Q: What are the two sequences?

A: The target is the histidine utilization repressor: MWTVTSVAIDESDVASLYRARGHESAPAYQRVKNLIAEQIVSGRWPEGDQLPSENQLVNSLGLSRMTVNRALRELSADGLVVRLMGVGTFVAERKVSSALFEVRNIADEVTHRGHRHRSEVDFLRAEPAEAIIAHQLGVPEGSPVFHSRVVHFEDDLAIQVEDRHVSPEIAPEYLDQDFTAQTPNNYLMSVAPLGRGEHVVESVLATADECRLLGIGEAEPCLLIHRRTWSEGRLVSTARLVHPGSRYRLEGTFETQ

The starting nanobody, numbered sequentially along its chain, is: QVQLVESGGGLVQAGDSLRLSCAASGRLYGLLAMGWFRQAPGKERERVASIIARSGATDYADSVKGRFTISRDNAKRTLYLQMNTLKPEDTAVYYCAAFTFSETAYWGQGTQVTVSS

This is the structural model for those sequences.
Amino acid sequence: MWTVTSVAIDESDVASLYRARGHESAPAYQRVKNLIAEQIVSGRWPEGDQLPSENQLVNSLGLSRMTVNRALRELSADGLVVRLMGVGTFVAERKVSSALFEVRNIADEVTHRGHRHRSEVDFLRAEPAEAIIAHQLGVPEGSPVFHSRVVHFEDDLAIQVEDRHVSPEIAPEYLDQDFTAQTPNNYLMSVAPLGRGEHVVESVLATADECRLLGIGEAEPCLLIHRRTWSEGRLVSTARLVHPGSRYRLEGTFETQ
Amino acid sequence: QVQLVESGGGLVQAGDSLRLSCAASGRLYGLLAMGWFRQAPGKERERVASIIARSGATDYADSVKGRFTISRDNAKRTLYLQMNTLKPEDTAVYYCAAFTFSETAYWGQGTQVTVSS
Repeated sequence: MWTVTSVAIDESDVASLYRARGHESAPAYQRVKNLIAEQIVSGRWPEGDQLPSENQLVNSLGLSRMTVNRALRELSADGLVVRLMGVGTFVAERKVSSALFEVRNIADEVTHRGHRHRSEVDFLRAEPAEAIIAHQLGVPEGSPVFHSRVVHFEDDLAIQVEDRHVSPEIAPEYLDQDFTAQTPNNYLMSVAPLGRGEHVVESVLATADECRLLGIGEAEPCLLIHRRTWSEGRLVSTARLVHPGSRYRLEGTFETQ
Repeated sequence: QVQLVESGGGLVQAGDSLRLSCAASGRLYGLLAMGWFRQAPGKERERVASIIARSGATDYADSVKGRFTISRDNAKRTLYLQMNTLKPEDTAVYYCAAFTFSETAYWGQGTQVTVSS
């Protein structure tokens, strides 16, 4: 895929930013490094933009080649720039964390894609825990648990059924919440900050109720995420998250070494 | 799998022109730059010309500036090198390269350009 929609970073702009930091007590290489890092982290210089060459920086900043080279080398070691020999220095790709290693709010995923999220609550109630749920939450069978089923939509298309059981001890006001105004995940994070998460991902066919809620045929392959969450060593919730395979995917980036 | 395929090389006389083409098969994700490189016998590979994917800015080695022009056709996914006023010193294998965020470059197999005096 070829892309042609960006503006090169001008060495005169870099020089102006450097002079604005002229009274800092840090060494020159550190001041150059800090200026560039600030522009990258703030998003003012997006990924894939080209920095001025070493020669352009040397000339425009009035600094030694060794000073400029050190700053660029350390930025590269920090993962903020990519140096391509004979070609140039570029703002590094922003890595997205793997969805398998994060507990993400489905509403945030949808809005991050630039789309509208809404939800519908199928039910929200207290009930005695059946054996499987009791085991998953670490409570005796028959213990009271809160049970919600929420359908999440992206631009009015159903993308997830969230079937969640929650500890009443950890979230005693769970039944009082309006889950059309915020997600259960968002609420739970506000009252029981995430300490540990567990994901098990499977390919499934949805149950009859899930097919109805999602508006899919019985043969549609679905992506299932079983999620358990802990706060301060205590189990908070266990969830069955079912997604039509035609409407959702898990993606993420990870580094080795 | 991405492959870069060069064409347009050959044997010409000093003062002649050639146009090299580089077609990409497959999708190049995270493309930062493309370029033409050359390697003469017994010498290291050197950059001839480059073009930045996002800005379209071009750069040339001093030895070819004013004689060579790098360009691209985004619709055809093709990179070009127009080589005018060729000299015997331009004799080399010419390689197309694509550079991505991964720092790993994709290289073509090369095309021979020979300029006789």

Q: Where is the site?

A: It spans the target's strand residues Val82, Leu84, Val87 and Phe90, plus loops near the N-terminus, at Glu47 to Gln50 and at Ala92 and Glu93. The nanobody's CDR1 and CDR2 meet Phe90, while CDR3 reaches from Leu84 across to Glu93. All structures and outcomes here are computed, with no experimental check.

Q: The starting design is the baseline. What does Met34→Ile + Ser55→Pro + Phe101→Ala do to it?

A: This candidate comes out behind in the prediction, with no reliable pose. Binder Phe101 lies against the target's Glu47, Gly48, Ala92 and Glu93, a span alanine probably cannot cover. Met34 and Ser55 make little or no contact, but their replacements could also matter.

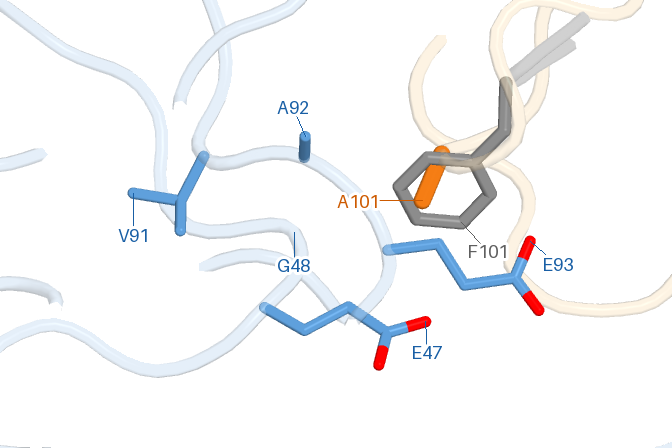
Phe101→Ala near target Glu47, Gly48, Ala92 and Glu93, with the old side chain gray, the new orange and the target blue. In every panel, a dashed line is a polar contact in that particular model; only those that persist from model to model count as bonds in the text.

Q: What about Leu32→Ile?

A: Predicted affinity decreases, and the pose becomes uncertain. Leu32, in CDR1, nestles against target Gly48, Leu84 and Phe90. Isoleucine is similarly hydrophobic but branches nearer the backbone, so shape seems to matter here.

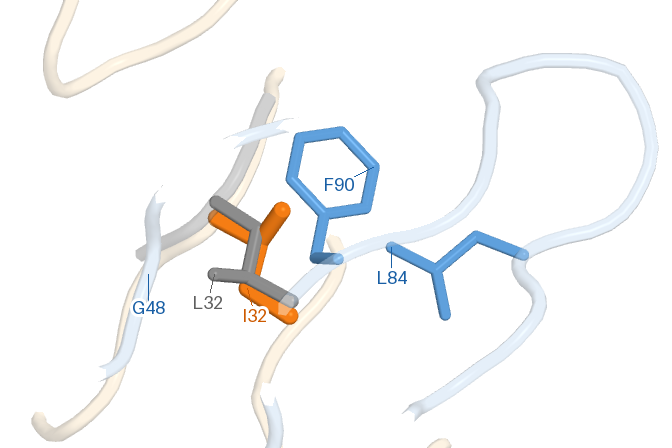
Leu32→Ile beside target Gly48, Leu84 and Phe90.

Q: And Ile52→Thr + Ser55→Thr + Glu103→Gly?

A: Predicted binding is essentially unchanged, so the baseline stays. In a shifted pose, binder Thr52 keeps isoleucine's contact with target Phe90 but loses Gln50. Thr55 remains peripheral, and Gly103 gives up glutamate's contact with target Val82. Binder Ala33 settles against Phe90, perhaps compensating.

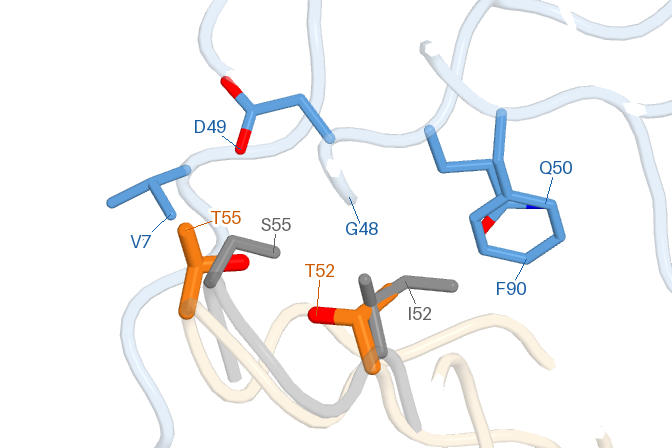
Ser55→Thr and Ile52→Thr near target Asp49, Gln50 and Phe90, with the old binder overlaid on the new pose.

Q: How does Glu103→Ala fare?

A: It comes out level in the prediction and is not kept. The pose moves, and alanine only grazes target Val82 and Leu84, suggesting that glutamate's contact with Val82 is worth little.

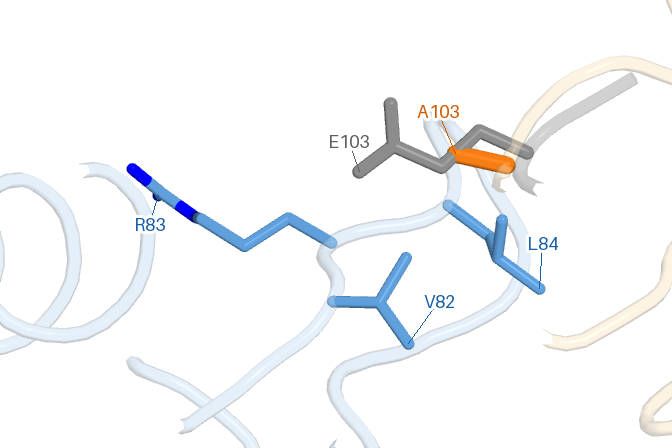
Glu103→Ala beside target Val82, Arg83 and Leu84.

Q: What about Ala33→Val + Ser50→Ile + Phe101→Trp?

A: This is predicted to strengthen binding and becomes the baseline. Binder Val33 and Ile50 both press against target Phe90, which their smaller predecessors hardly reached, and Trp101 keeps phenylalanine's partners. As the pose shifts, binder Phe37 meets target Val87, binder Arg47 moves its backbone hydrogen bond from Gly86 to Val87, and binder Arg54 forms a salt bridge with target Glu47. Burying more hydrophobic surface plausibly helps, though no one replacement can be credited.

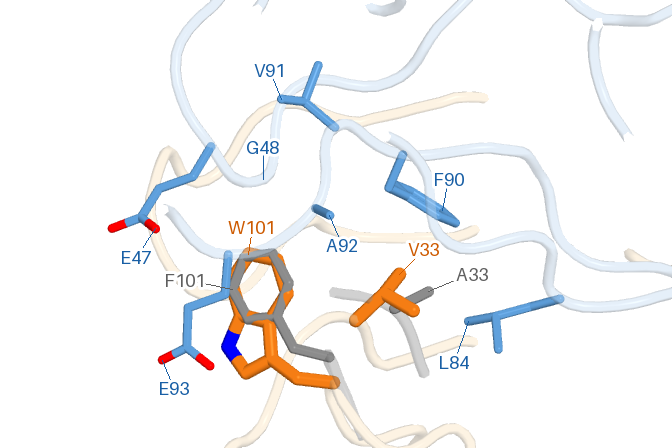
Phe101→Trp and Ala33→Val near target Glu47, Phe90, Ala92 and Glu93.

Q: And Leu32→Lys + Arg54→Lys + Glu103→Arg?

A: Predicted affinity decreases sharply, and no convincing pose emerges. Lys32 puts a charge where leucine meets target Val82 and Phe90, a likely cost. Lys54 may not reproduce arginine's salt bridge, and Arg103 brings a bulky charge toward target Val82 and Leu84.

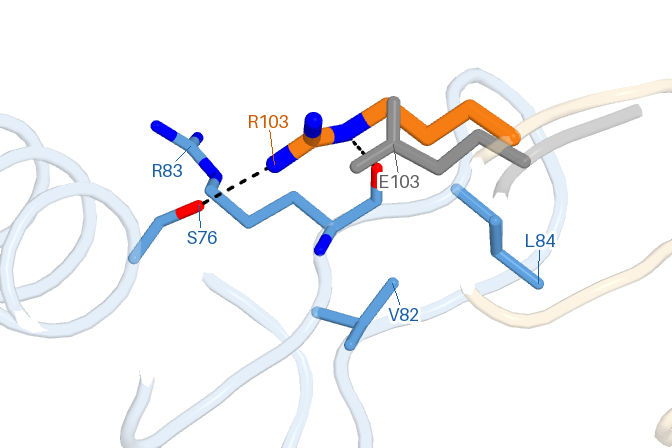
Glu103→Arg near target Val82, Arg83 and Leu84.

Q: What does Leu32→Trp + Ile52→Leu + Thr58→Lys do?

A: It is expected to hurt badly, and the pose is unresolved. Tryptophan may be too large for leucine's place by target Phe90, while Leu52 reshapes another side chain touching that ring. Binder Thr58 only brushes target Thr5.

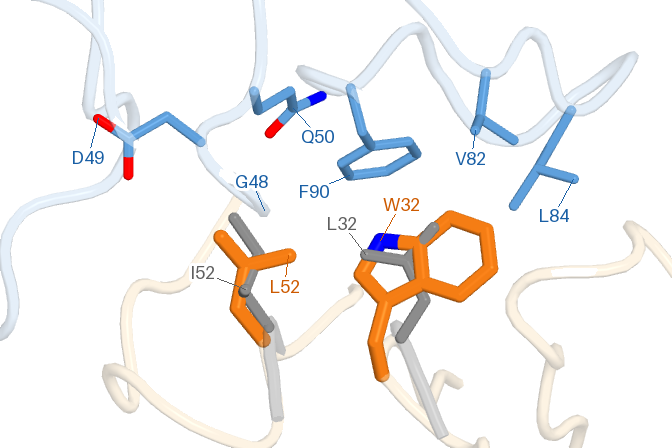
Leu32→Trp and Ile52→Leu near target Gly48, Val82 and Phe90, with the candidate overlaid on the earlier pose.

Q: How about Thr58→Asn + Trp101→Val + Glu103→Met?

A: The candidate falls far behind in the prediction, without a dependable pose. Valine probably cannot bridge the two target loops that Trp101 covers. Still, the replacements at peripheral position 58 and at 103, beside target Val82 and Leu84, may contribute.

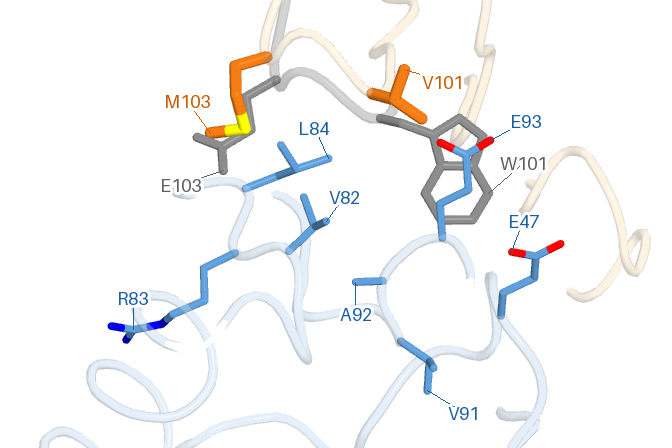
Trp101→Val and Glu103→Met near target Glu47, Val82, Leu84 and Glu93, with the candidate overlaid on the earlier pose.

Q: What does Glu103→Ala do on the present baseline?

A: Here it is expected to help, and it is carried forward. Glutamate now lies against both Val82 and Leu84 of the target, whereas alanine just skims them. Removing a charge from that hydrophobic surface may explain the gain. The same replacement was neutral earlier, so context matters.

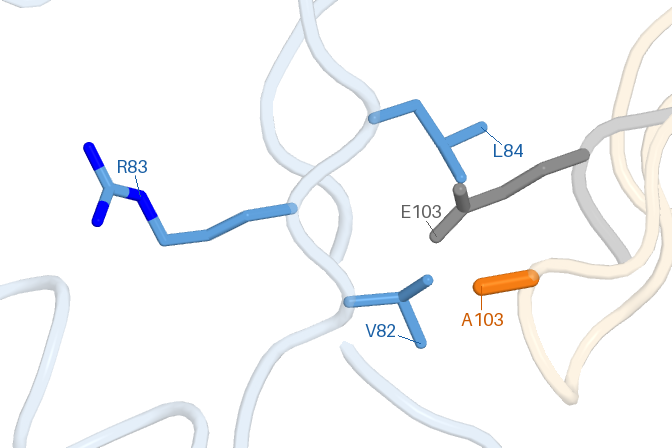
Glu103→Ala next to target Val82, Arg83 and Leu84.

Q: And Ile52→Thr + Ala57→His?

A: Predicted affinity increases, and both join the baseline. Binder Thr52 preserves the contact with target Phe90. His57 reaches target Ala8, where alanine only brushed Thr5 and Val7, and the shifted pose returns binder Leu32 to target Gly48. Better reach toward the N-terminal loop is one possible reason.

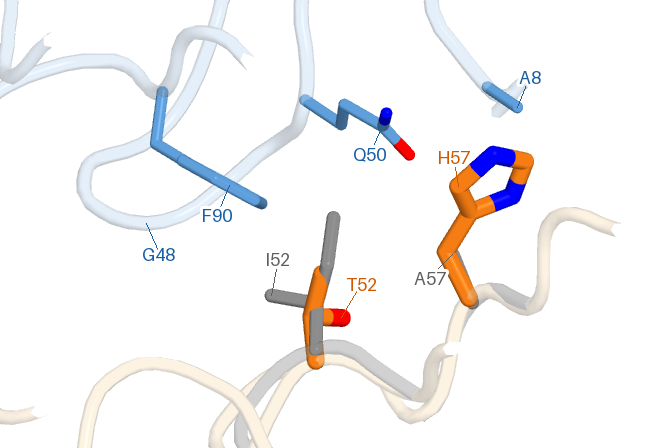
Ile52→Thr and Ala57→His near target Ala8, Gln50 and Phe90, with the old binder overlaid on the new pose.

Q: What about Tyr29→Ser + Ala53→Met + Thr104→Gln?

A: The set is predicted to boost binding and is kept. None of these positions holds a steady target contact before or after, so direct contacts do not explain it. The effect may be indirect, since the pose shifts and binder Arg54 gains a salt bridge with target Glu93.

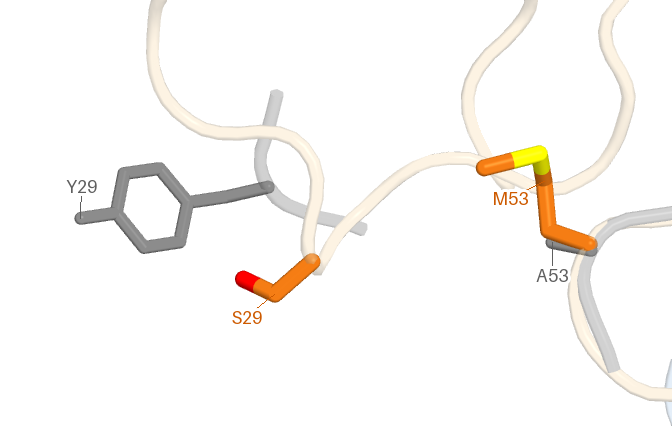
Tyr29→Ser and Ala53→Met, with the old binder overlaid on the new pose and no target residue near enough to draw.

Q: How does Gly56→Ser + Phe99→Leu + Ser102→Gly fare?

A: It is predicted to weaken binding greatly. Binder Phe99 covers target Leu84 and Val87, but leucine retains only Leu84. Ser56 lightly touches the target's N-terminal loop, and position 102 stays out of contact. Lost hydrophobic cover may matter, as may a changed backbone preference from moving glycines.

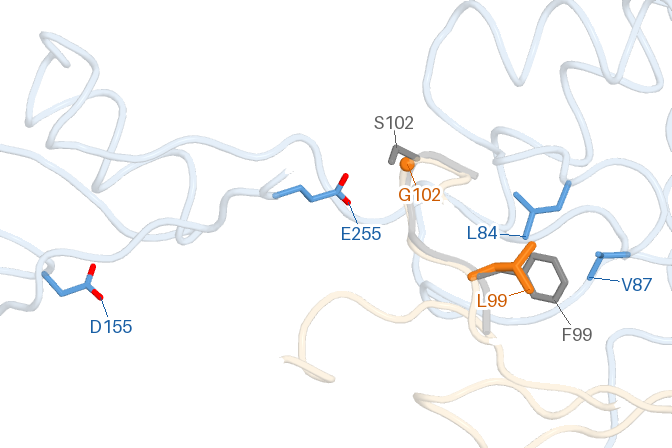
Phe99→Leu and Ser102→Gly with target Leu84, Val87, Asp155 and Glu255.

Q: And Ile50→Ser + His57→Ala + Ala103→Gly?

A: This is predicted to diminish binding. Binder Ser50 loses isoleucine's hold on target Val87 and Phe90. Histidine at 57 now rests against target Ser6 and Val7 and hydrogen-bonds to Val7's backbone, which alanine cannot match. Gly103 only skims target Leu84. Hydrogen bonds from binder Arg47 and Ser55 also disappear, so the cost may be shared.

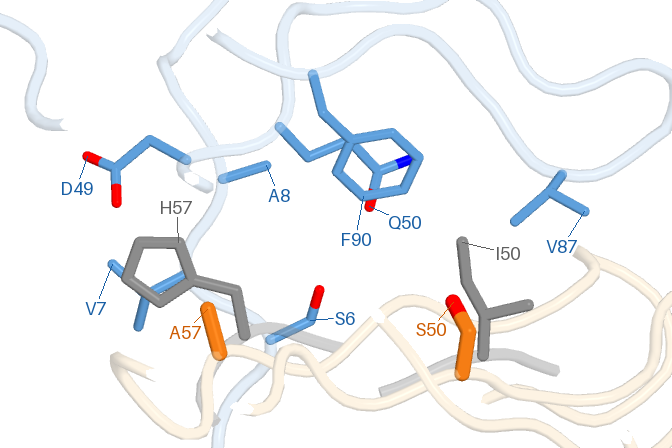
His57→Ala and Ile50→Ser near target Ser6, Val7, Val87 and Phe90.

Q: What about Gly56→Thr + Phe99→Ile + Trp101→Tyr?

A: It comes out behind in the prediction. Binder Ile99 keeps both of phenylalanine's partners, but Tyr101 loses target Glu47, and Thr56 loses glycine's faint contact with target Val4. Binder Arg54's salt bridge to target Glu93 also breaks, suggesting a looser grip on the acidic loops.

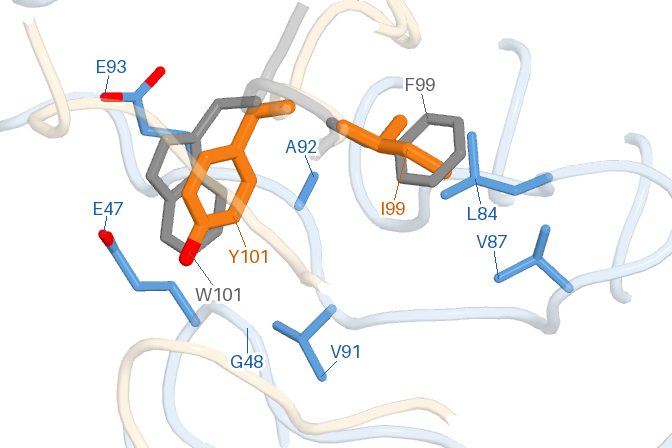
Trp101→Tyr and Phe99→Ile near target Glu47, Leu84, Val87 and Glu93, with the old binder overlaid on the new pose.

Q: Which design is best overall?

A: The baseline carrying Tyr29→Ser + Ala33→Val + Ser50→Ile + Ile52→Thr + Ala53→Met + Ala57→His + Phe101→Trp + Glu103→Ala + Thr104→Gln comes out far ahead of the start in the prediction, with a confidently modelled interface.

Its sequence is: QVQLVESGGGLVQAGDSLRLSCAASGRLSGLLVMGWFRQAPGKERERVAIITMRSGHTDYADSVKGRFTISRDNAKRTLYLQMNTLKPEDTAVYYCAAFTWSAQAYWGQGTQVTVSS

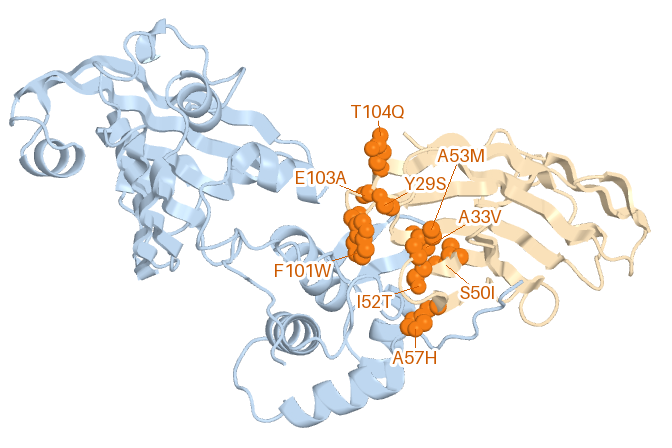
The final complex, with the target pale blue, the binder pale orange and the changed side chains as orange spheres.

Q: What does this target want from a binder?

A: The predictions favor hydrophobic cover for its strands. Binder Leu32, Val33, Ile50 and the smaller Thr52 surround target Phe90, while Phe37 and Phe99 cover target Val87. They also favor a large aromatic, Trp101, across the acidic loops, with Arg54 pairing with target Glu47 and Glu93. Binder Arg47, Ser55, His57 and Asp59 add hydrogen bonds to target Val87, Asp49, Val7 and Gln50, respectively, and small, uncharged alanine suits position 103.

They argue against replacing Leu32, even with isoleucine. Shrinking binder positions 50, 57, 99 or 101, or replacing Gly56, also looks unfavorable, though those changes appear only in combinations.